Target, an archaeal HNH domain-containing protein: MTLKQSTTQIVNSMIDEYGFLFCQYCNRSDGPLSPPHHIIFKSERPGHPELHNVRNLILLCFECHDKFHGKIKGFTKHGMRKELIVERNLNKLFGD

Starting design, an 86-residue minibinder: RRYRLKDVKRKRHRRLVRLLEKYEGKQDDILIIPIEENGEIIGFMVLINDEVYVVFADKDGNIYFASEDSPAVEVSEEELEELLNV

The two are predicted to dock like this:
Amino acid sequence: MTLKQSTTQIVNSMIDEYGFLFCQYCNRSDGPLSPPHHIIFKSERPGHPELHNVRNLILLCFECHDKFHGKIKGFTKHGMRKELIVERNLNKLFGD
Amino acid sequence: RRYRLKDVKRKRHRRLVRLLEKYEGKQDDILIIPIEENGEIIGFMVLINDEVYVVFADKDGNIYFASEDSPAVEVSEEELEELLNV
């Protein structure tokens, strides 16, 4: 379960199911995407076997990437990340 | 469906495709992100040493590079070669 394997799985499954790649937060498909982003950071759980699990990776457009990093006015710090951790049940995945 | 460099239309991205062709067939695979402008794919994911990057070009041929932790920034061909170790 390497980052390469997980990234390939995300890309292939999205293409197989929908025929194109899109932002997994806002669903836009008409612009460039940033690389897959870890929701639980590499620095928070270094070497954890689930770190590169596809549930912990999200494809974002660059606008949502900025939102994820707290660069969009009107959002609390890490609000998007906390939402994703709950929505994707990542605490259970990591054994927390 | 995986995209390969030879499947990418070359007209707008000649320099970018040429640079990435040096990487094709090495241990690290090149992943293609279908970024549409007028029905054309113009961008690629590139995996290097357990990191994933995105490289794409705009309609003027300017090359952009992005990592997980950074926004897209314009890079020269020489800068891209250094980043890709080519």

The site combined a nonpolar surface, including target Val11, Pro32, Pro35, Pro36 and Phe62, with polar borders at Lys4 and around His37, His38, Lys42 and His65. The binder laid its strands across the nonpolar surface and met the borders with acidic side chains. All structures and binding outcomes described here were computed, and none was measured. Each step began from the baseline, the best design up to that point.

## Step 1: positions 1, 52, 56 and 68

The binder received p.Arg1Phe, p.Val52Pro, p.Phe56Glu and p.Glu68Arg. Its Arg1 had only grazed target Asn12, while Val52 had rested against target Leu3, Thr7, Pro35 and Pro36, and Phe56 against target Pro32 and Phe62. Binder Glu68, in a loop, had hydrogen-bonded to target His37, His38 and His65 and formed a salt bridge with Lys42.

Carrying these mutations, the binder formed a far weaker predicted interaction than the baseline, and no reliable pose emerged. A proline within a strand, a charge on a nonpolar surface and a charge reversal were all plausible causes.

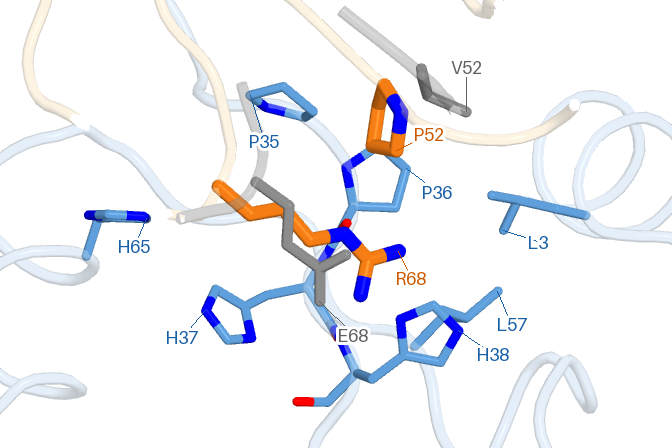
Binder p.Glu68Arg and p.Val52Pro overlaid on the earlier pose near target Pro35, Pro36, His37 and His38, with old side chains gray, new ones orange and target residues blue. In every panel, a dashed line is a polar contact in that particular model; some don't hold up in repeat predictions, and the text doesn't count them.

## Step 2: position 45

The mutation p.Met45Phe replaced a second-strand methionine that had touched target Val11 and Pro36. Predicted binding remained comparable, and the baseline stood. The ring kept those partners and also reached target Pro35 and Leu59, so broader contact alone brought no evident gain.

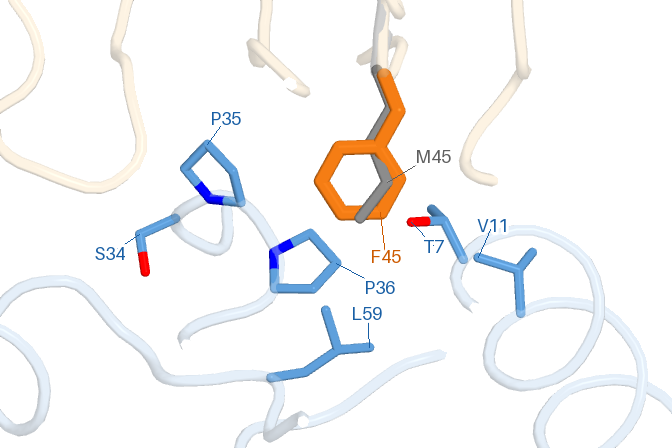
Binder p.Met45Phe among target Val11, Pro35, Pro36 and Leu59.

## Step 3: position 37

In the first strand, p.Glu37Lys reversed the charge of a residue with no steady target contact. Under this variant, the modelled interaction was essentially unaffected, and the mutation was not kept. The lysine lay against target Ser29 and Asp30 but formed no salt bridge, which may explain the lack of benefit.

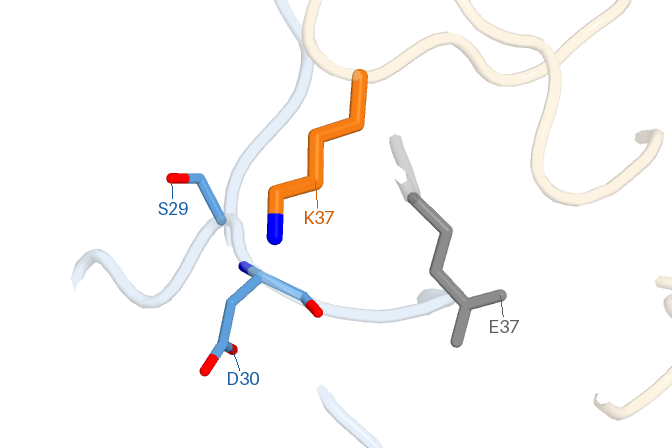
Binder p.Glu37Lys beside target Ser29 and Asp30, with the old binder overlaid on the new pose.

## Step 4: positions 28, 33, 51 and 56

This step combined p.Asp28Asn, p.Ile33Met, p.Glu51Lys and p.Phe56Met. Binder Asp28 had brushed target Lys4, Ile33 had lacked a steady partner, Glu51 had paired with target Lys42, and Phe56 had covered target Pro32 and Phe62.

The predicted effect was much weaker binding, and the variant could not be placed with confidence. Repulsion from target Lys42 or loss of the aromatic ring might have contributed, but the effects could not be separated.

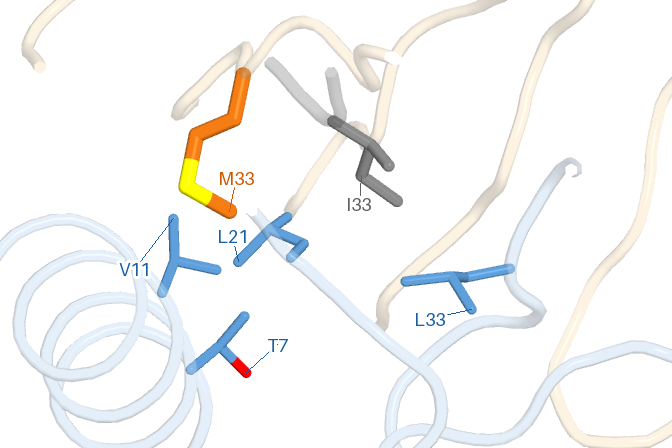
Binder p.Ile33Met overlaid on the earlier pose near target Thr7, Val11, Leu21 and Leu33.

## Step 5: positions 29, 51, 68 and 69

Four acidic residues changed through p.Asp29Trp, p.Glu51Trp, p.Glu68Ser and p.Asp69Ser. Binder Asp29 had formed a salt bridge with target Lys4, as Glu51 and Glu68 had with target Lys42. Glu68 had also engaged the target histidines, which binder Asp69 only skirted.

The outcome was a large computed destabilization of the complex, with no dependable pose. Removing so much negative charge probably left the binder poorly matched to the target's lysines and histidines.

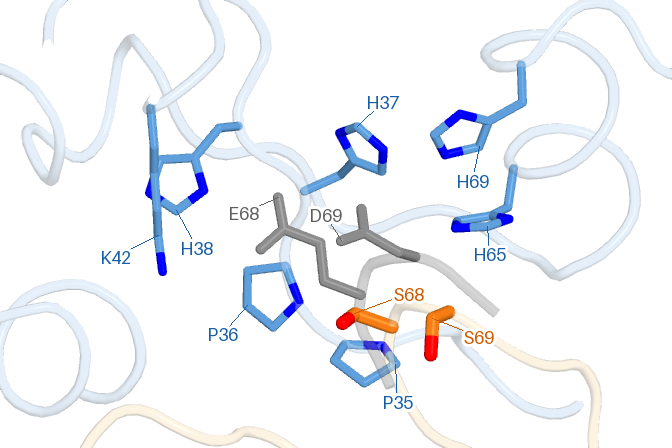
Binder p.Glu68Ser and p.Asp69Ser near target His37, His38, Lys42 and His65.

## Step 6: positions 45, 71 and 72

Here p.Met45Phe returned with the loop mutations p.Pro71Ser and p.Ala72Pro. Binder Met45 had touched target Val11 and Pro36, Pro71 had made no lasting contact, and Ala72 had met target Phe62.

Carrying all three, the binder formed a stronger predicted interaction and became the baseline. Its Phe45 spread over target Val11, Leu33, Pro35, Pro36 and Leu59, Ser71 hydrogen-bonded to target Lys71, and Pro72 stayed against target Phe62. Because p.Met45Phe alone had been neutral, the gain probably required the loop changes, perhaps through the new bond or the relocated backbone restraint.

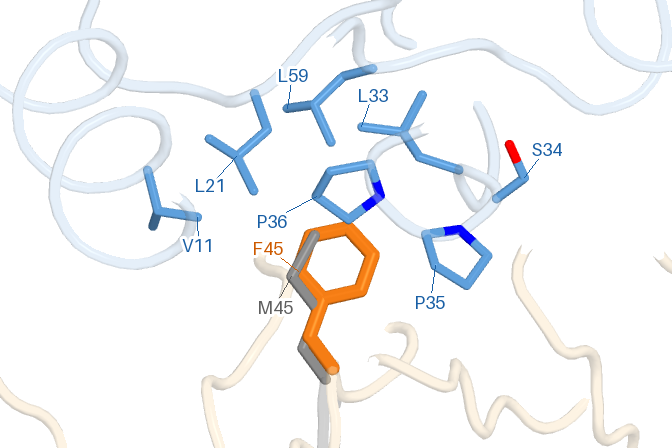
Binder p.Met45Phe amid target Val11, Leu33, Pro35, Pro36 and Leu59.

## Step 7: positions 45, 47 and 68

The mutations were p.Phe45Tyr, p.Leu47Met and p.Glu68Tyr. Binder Phe45 had occupied the nonpolar patch around target Pro35, Leu47 had lain along target Lys4 and Thr7, and Glu68 had bonded to the target histidines.

Predicted binding deteriorated sharply, leaving the pose uncertain. Loss of the carboxylate at binder position 68 was one possible cause, and a hydroxyl introduced into the nonpolar patch was another.

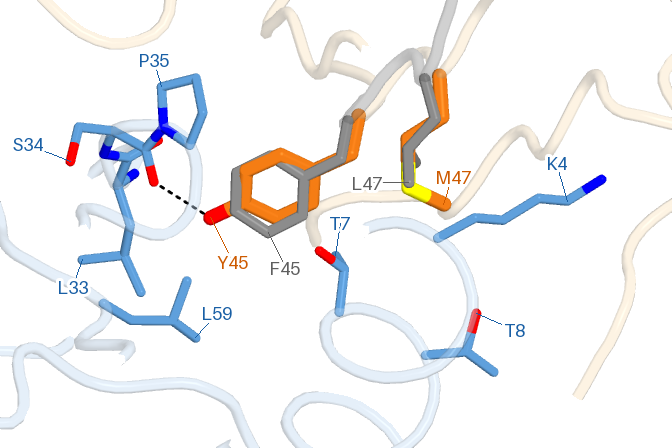
Binder p.Phe45Tyr and p.Leu47Met near target Lys4, Thr7, Leu33, Pro35 and Leu59.

## Step 8: positions 45, 50, 68 and 70

The reversion p.Phe45Met accompanied p.Asp50His, p.Glu68Asp and p.Ser70Asp. Binder Phe45 and Glu68 had held the nonpolar patch and the histidines, respectively. Binder Asp50 had grazed target Leu3, Lys42 and His52, and Ser70 had brushed target Phe62 and His65.

Under this variant, the modelled interaction was strongly disfavoured, and no convincing pose was found. Aspartate preserved the charge at binder position 68 but shortened the side chain, suggesting that reach mattered, although the other mutations could also have been responsible.

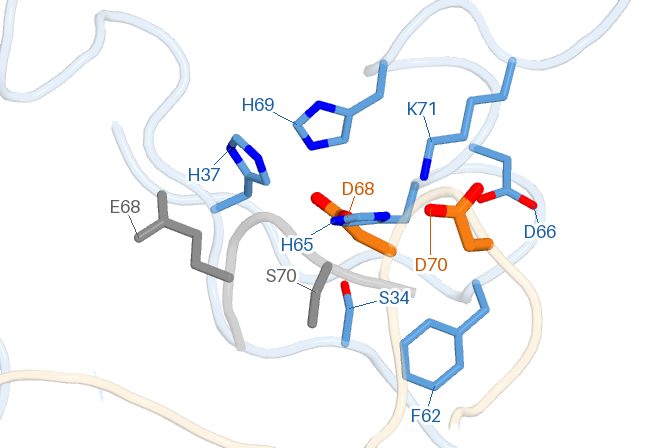
Binder p.Glu68Asp and p.Ser70Asp overlaid on the earlier pose near target His37, Phe62, His65 and Asp66.

## Step 9: position 66

The mutation p.Ala66Glu replaced a fourth-strand alanine that had sat against target Phe62. Its predicted effect was far weaker binding, so the baseline stood.

The glutamate hydrogen-bonded to target Ser34 and pressed against Ser34, Pro35 and Phe62. Binder Val54 gained contact with target Ser34, while binder Phe56 lost target Pro32. Confining a larger, charged group against this mostly nonpolar surface probably cost more than the hydrogen bond repaid.

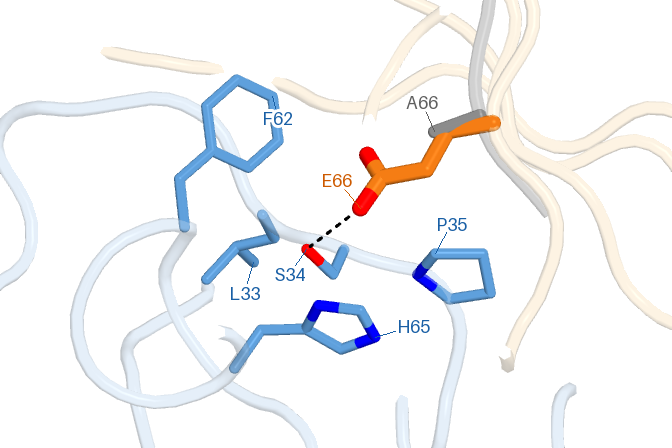
Binder p.Ala66Glu beside target Ser34, Pro35 and Phe62.

## Step 10: positions 37, 49 and 54

This step joined p.Glu37Lys, p.Asn49Gly and p.Val54Thr. In the baseline, binder Glu37 had touched target Asp30, Asn49 had lacked a steady partner, and Val54, in the third strand, had rested on target Pro35.

The outcome was a computed stabilization of the complex, and all three were carried forward. Binder Thr54 hydrogen-bonded to the backbone of target Leu33 and touched Leu33, Pro35 and Phe62, while binder Lys37 bonded to target Ser29. Binder Gly49 made no steady contact. Elsewhere, binder Ile42 reached target Pro32, and Ser71 bonded to target Asp66. Threonine plausibly helped by satisfying a backbone polar group while keeping valine's branched shape, but it was never tested alone.

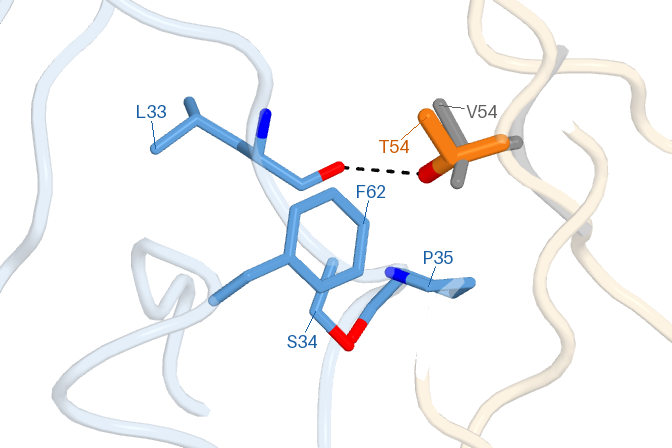
Binder p.Val54Thr with target Leu33, Ser34, Pro35 and Phe62.

## Step 11: position 42

In the second strand, p.Ile42Phe enlarged a residue that had lain against target Gly31 and Pro32. Predicted binding improved, and the variant became the baseline.

The ring extended the contact to target Asp30, probably because a flat face suited the exposed backbone around a glycine. Binder Asp50 also gained a hydrogen bond to the backbone of target Leu3, while binder Ile35 lost target Leu21 and Glu51 lost its salt bridge with target Lys42.

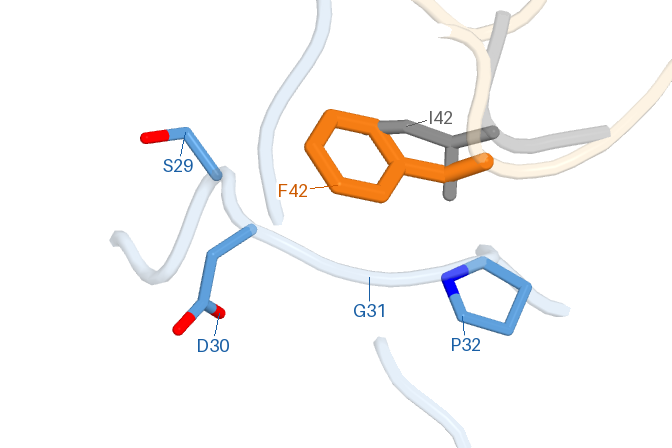
Binder p.Ile42Phe beside target Ser29, Asp30, Gly31 and Pro32.

## Step 12: position 42

Next, p.Phe42Leu replaced the ring that had covered target Asp30, Gly31 and Pro32. Under this variant, the predicted interaction was about the same, and phenylalanine stayed.

Leucine retained target Asp30 and Gly31 but not Pro32, and binder Asp50 lost its bond to target Leu3. Aromaticity therefore seemed dispensable. Reaching target Asp30, which both residues did and isoleucine had not, may have mattered more.

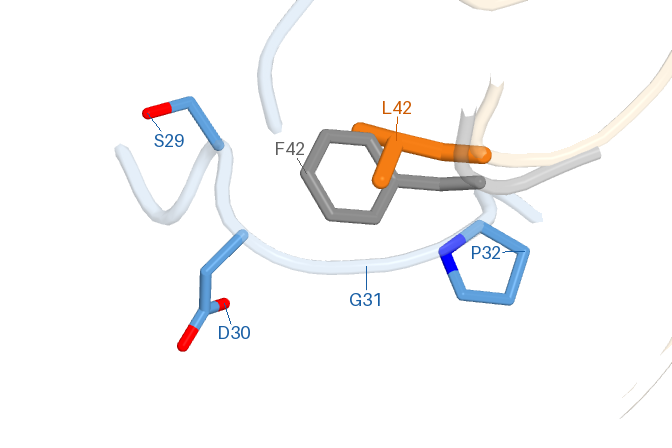
Binder p.Phe42Leu beside target Ser29, Asp30, Gly31 and Pro32.

## Step 13: positions 31, 35 and 72

The mutations p.Leu31Glu, p.Ile35Val and p.Pro72Tyr altered residues that had touched target Lys4, Leu33 and Phe62, respectively. Binding was expected to be neither stronger nor weaker, and none was retained.

Binder Glu31 merely grazed target Lys4 and Thr8, Val35 met target Leu21 and Leu33, and Tyr72 stayed on target Phe62. These positions appeared tolerant, although opposing effects could have cancelled.

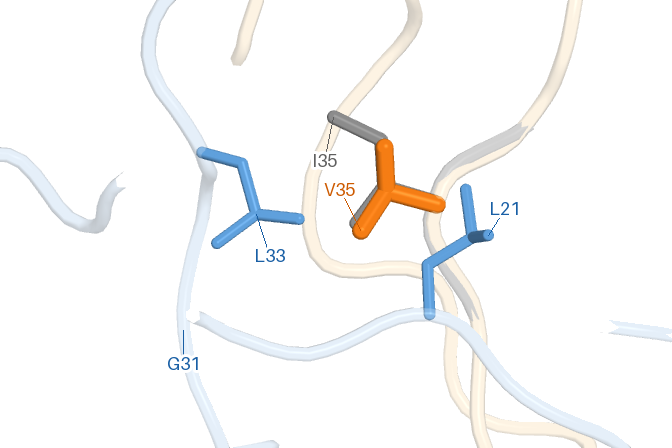
Binder p.Ile35Val near target Leu21, Gly31 and Leu33.

## Step 14: position 33

The mutation p.Ile33Val shortened a first-strand residue that by then rested on target Val11. It left the computed stability of the complex essentially unchanged, and isoleucine was kept. Valine still reached target Val11, suggesting that the extra carbon contributed little.

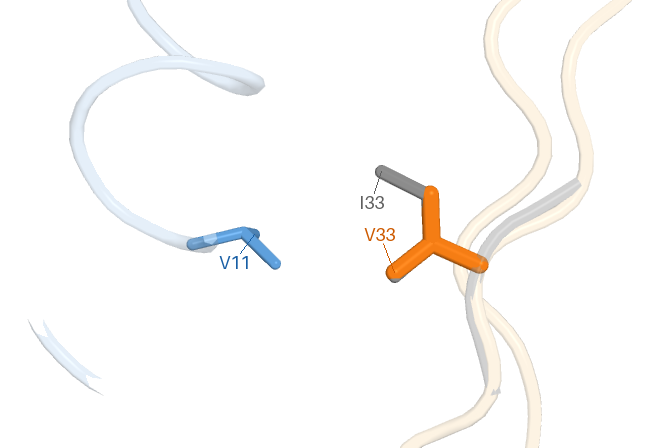
Binder p.Ile33Val beside target Val11.

## Step 15: position 59

In a binder loop, p.Lys59Glu reversed the charge of a residue without a steady target partner. Carrying it, the binder formed a stronger predicted interaction and became the baseline. The glutamate had no steady partner either, so contacts did not explain the gain. Longer-range electrostatics was one possibility.

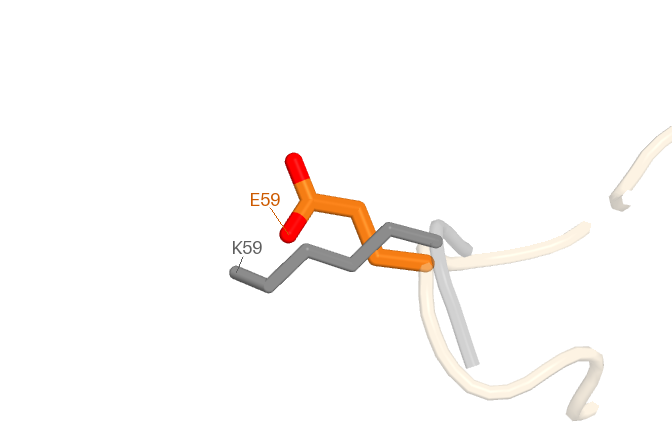
Binder p.Lys59Glu, with no target residue near enough to be drawn.

## Step 16: positions 25, 31, 69 and 70

This step combined p.Gly25Glu, p.Leu31Ile, p.Asp69Glu and p.Ser70Thr. Binder Gly25, in the helix, had made no steady contact, and Leu31 had leaned on target Lys4. Binder Asp69 had brushed target His37 and His65, and Ser70 had grazed target Phe62 and His65.

Predicted binding improved, and all four were adopted. Binder Glu69 formed a salt bridge with target Lys42, and Asp29 regained its bridge with target Lys4. Contacts at the other mutated positions were unchanged. The longer acidic side chain offered a plausible explanation, although no variant isolated it.

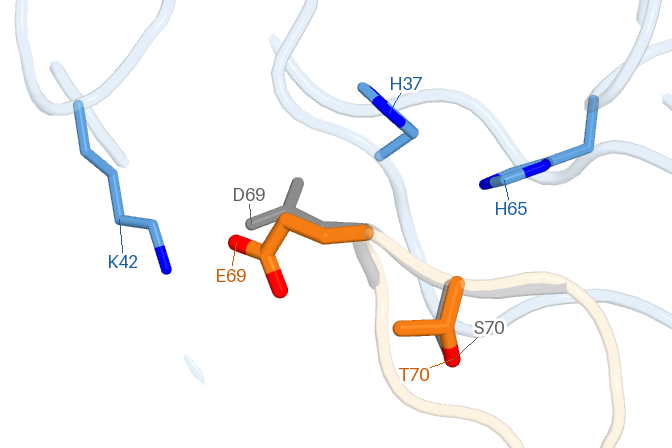
Binder p.Asp69Glu and p.Ser70Thr near target His37, Lys42 and His65.

## Step 17: position 74

The mutation p.Glu74Pro changed a loop residue with no persistent target contact. Under this variant, the modelled interaction was practically unaffected, and the baseline stood. Proline likewise found no partner, suggesting that the position lay outside the interface.

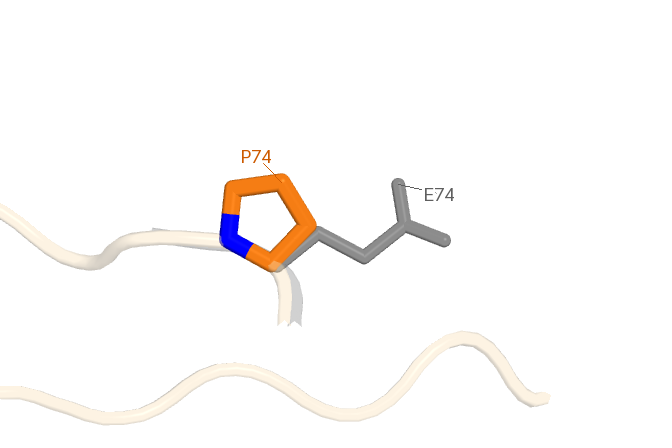
Binder p.Glu74Pro, with no target residue near enough to be drawn.

## The resulting design

The best design came from step 16, with a confidently modelled interface and far better predicted binding than the start. It carried p.Gly25Glu, p.Leu31Ile, p.Glu37Lys, p.Ile42Phe, p.Met45Phe, p.Asn49Gly, p.Val54Thr, p.Lys59Glu, p.Asp69Glu, p.Ser70Thr, p.Pro71Ser and p.Ala72Pro.

Its sequence: RRYRLKDVKRKRHRRLVRLLEKYEEKQDDIIIIPIEKNGEIFGFFVLIGDEVYTVFADEDGNIYFASEETSPVEVSEEELEELLNV

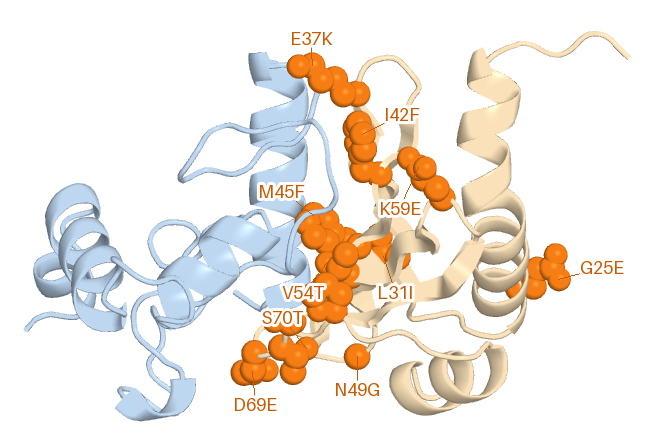
The whole final complex, with the target pale blue, the binder pale orange and side chains that differ from the start as orange spheres.

The predictions favoured a largely nonpolar binder sheet, with Phe45, Val52 and Phe56 covering the target's prolines and neighbouring hydrophobic residues, and a small Ala66 against target Phe62. Phenylalanine or leucine at binder position 42 suited the target loop around Gly31, and isoleucine or valine at position 33 suited target Val11. Binder Thr54, favoured as part of a group, supplied a hydroxyl to the target backbone.

At the borders, the favoured design placed binder Glu68 among the target histidines, Glu68 and Glu69 against target Lys42, Asp29 against target Lys4, and Ser71 within bonding reach of target Asp66 and Lys71. The predictions argued most directly against a large, charged residue at binder position 66. They also disfavoured every variant that replaced binder Glu68 or Phe56, although each of those carried other mutations as well.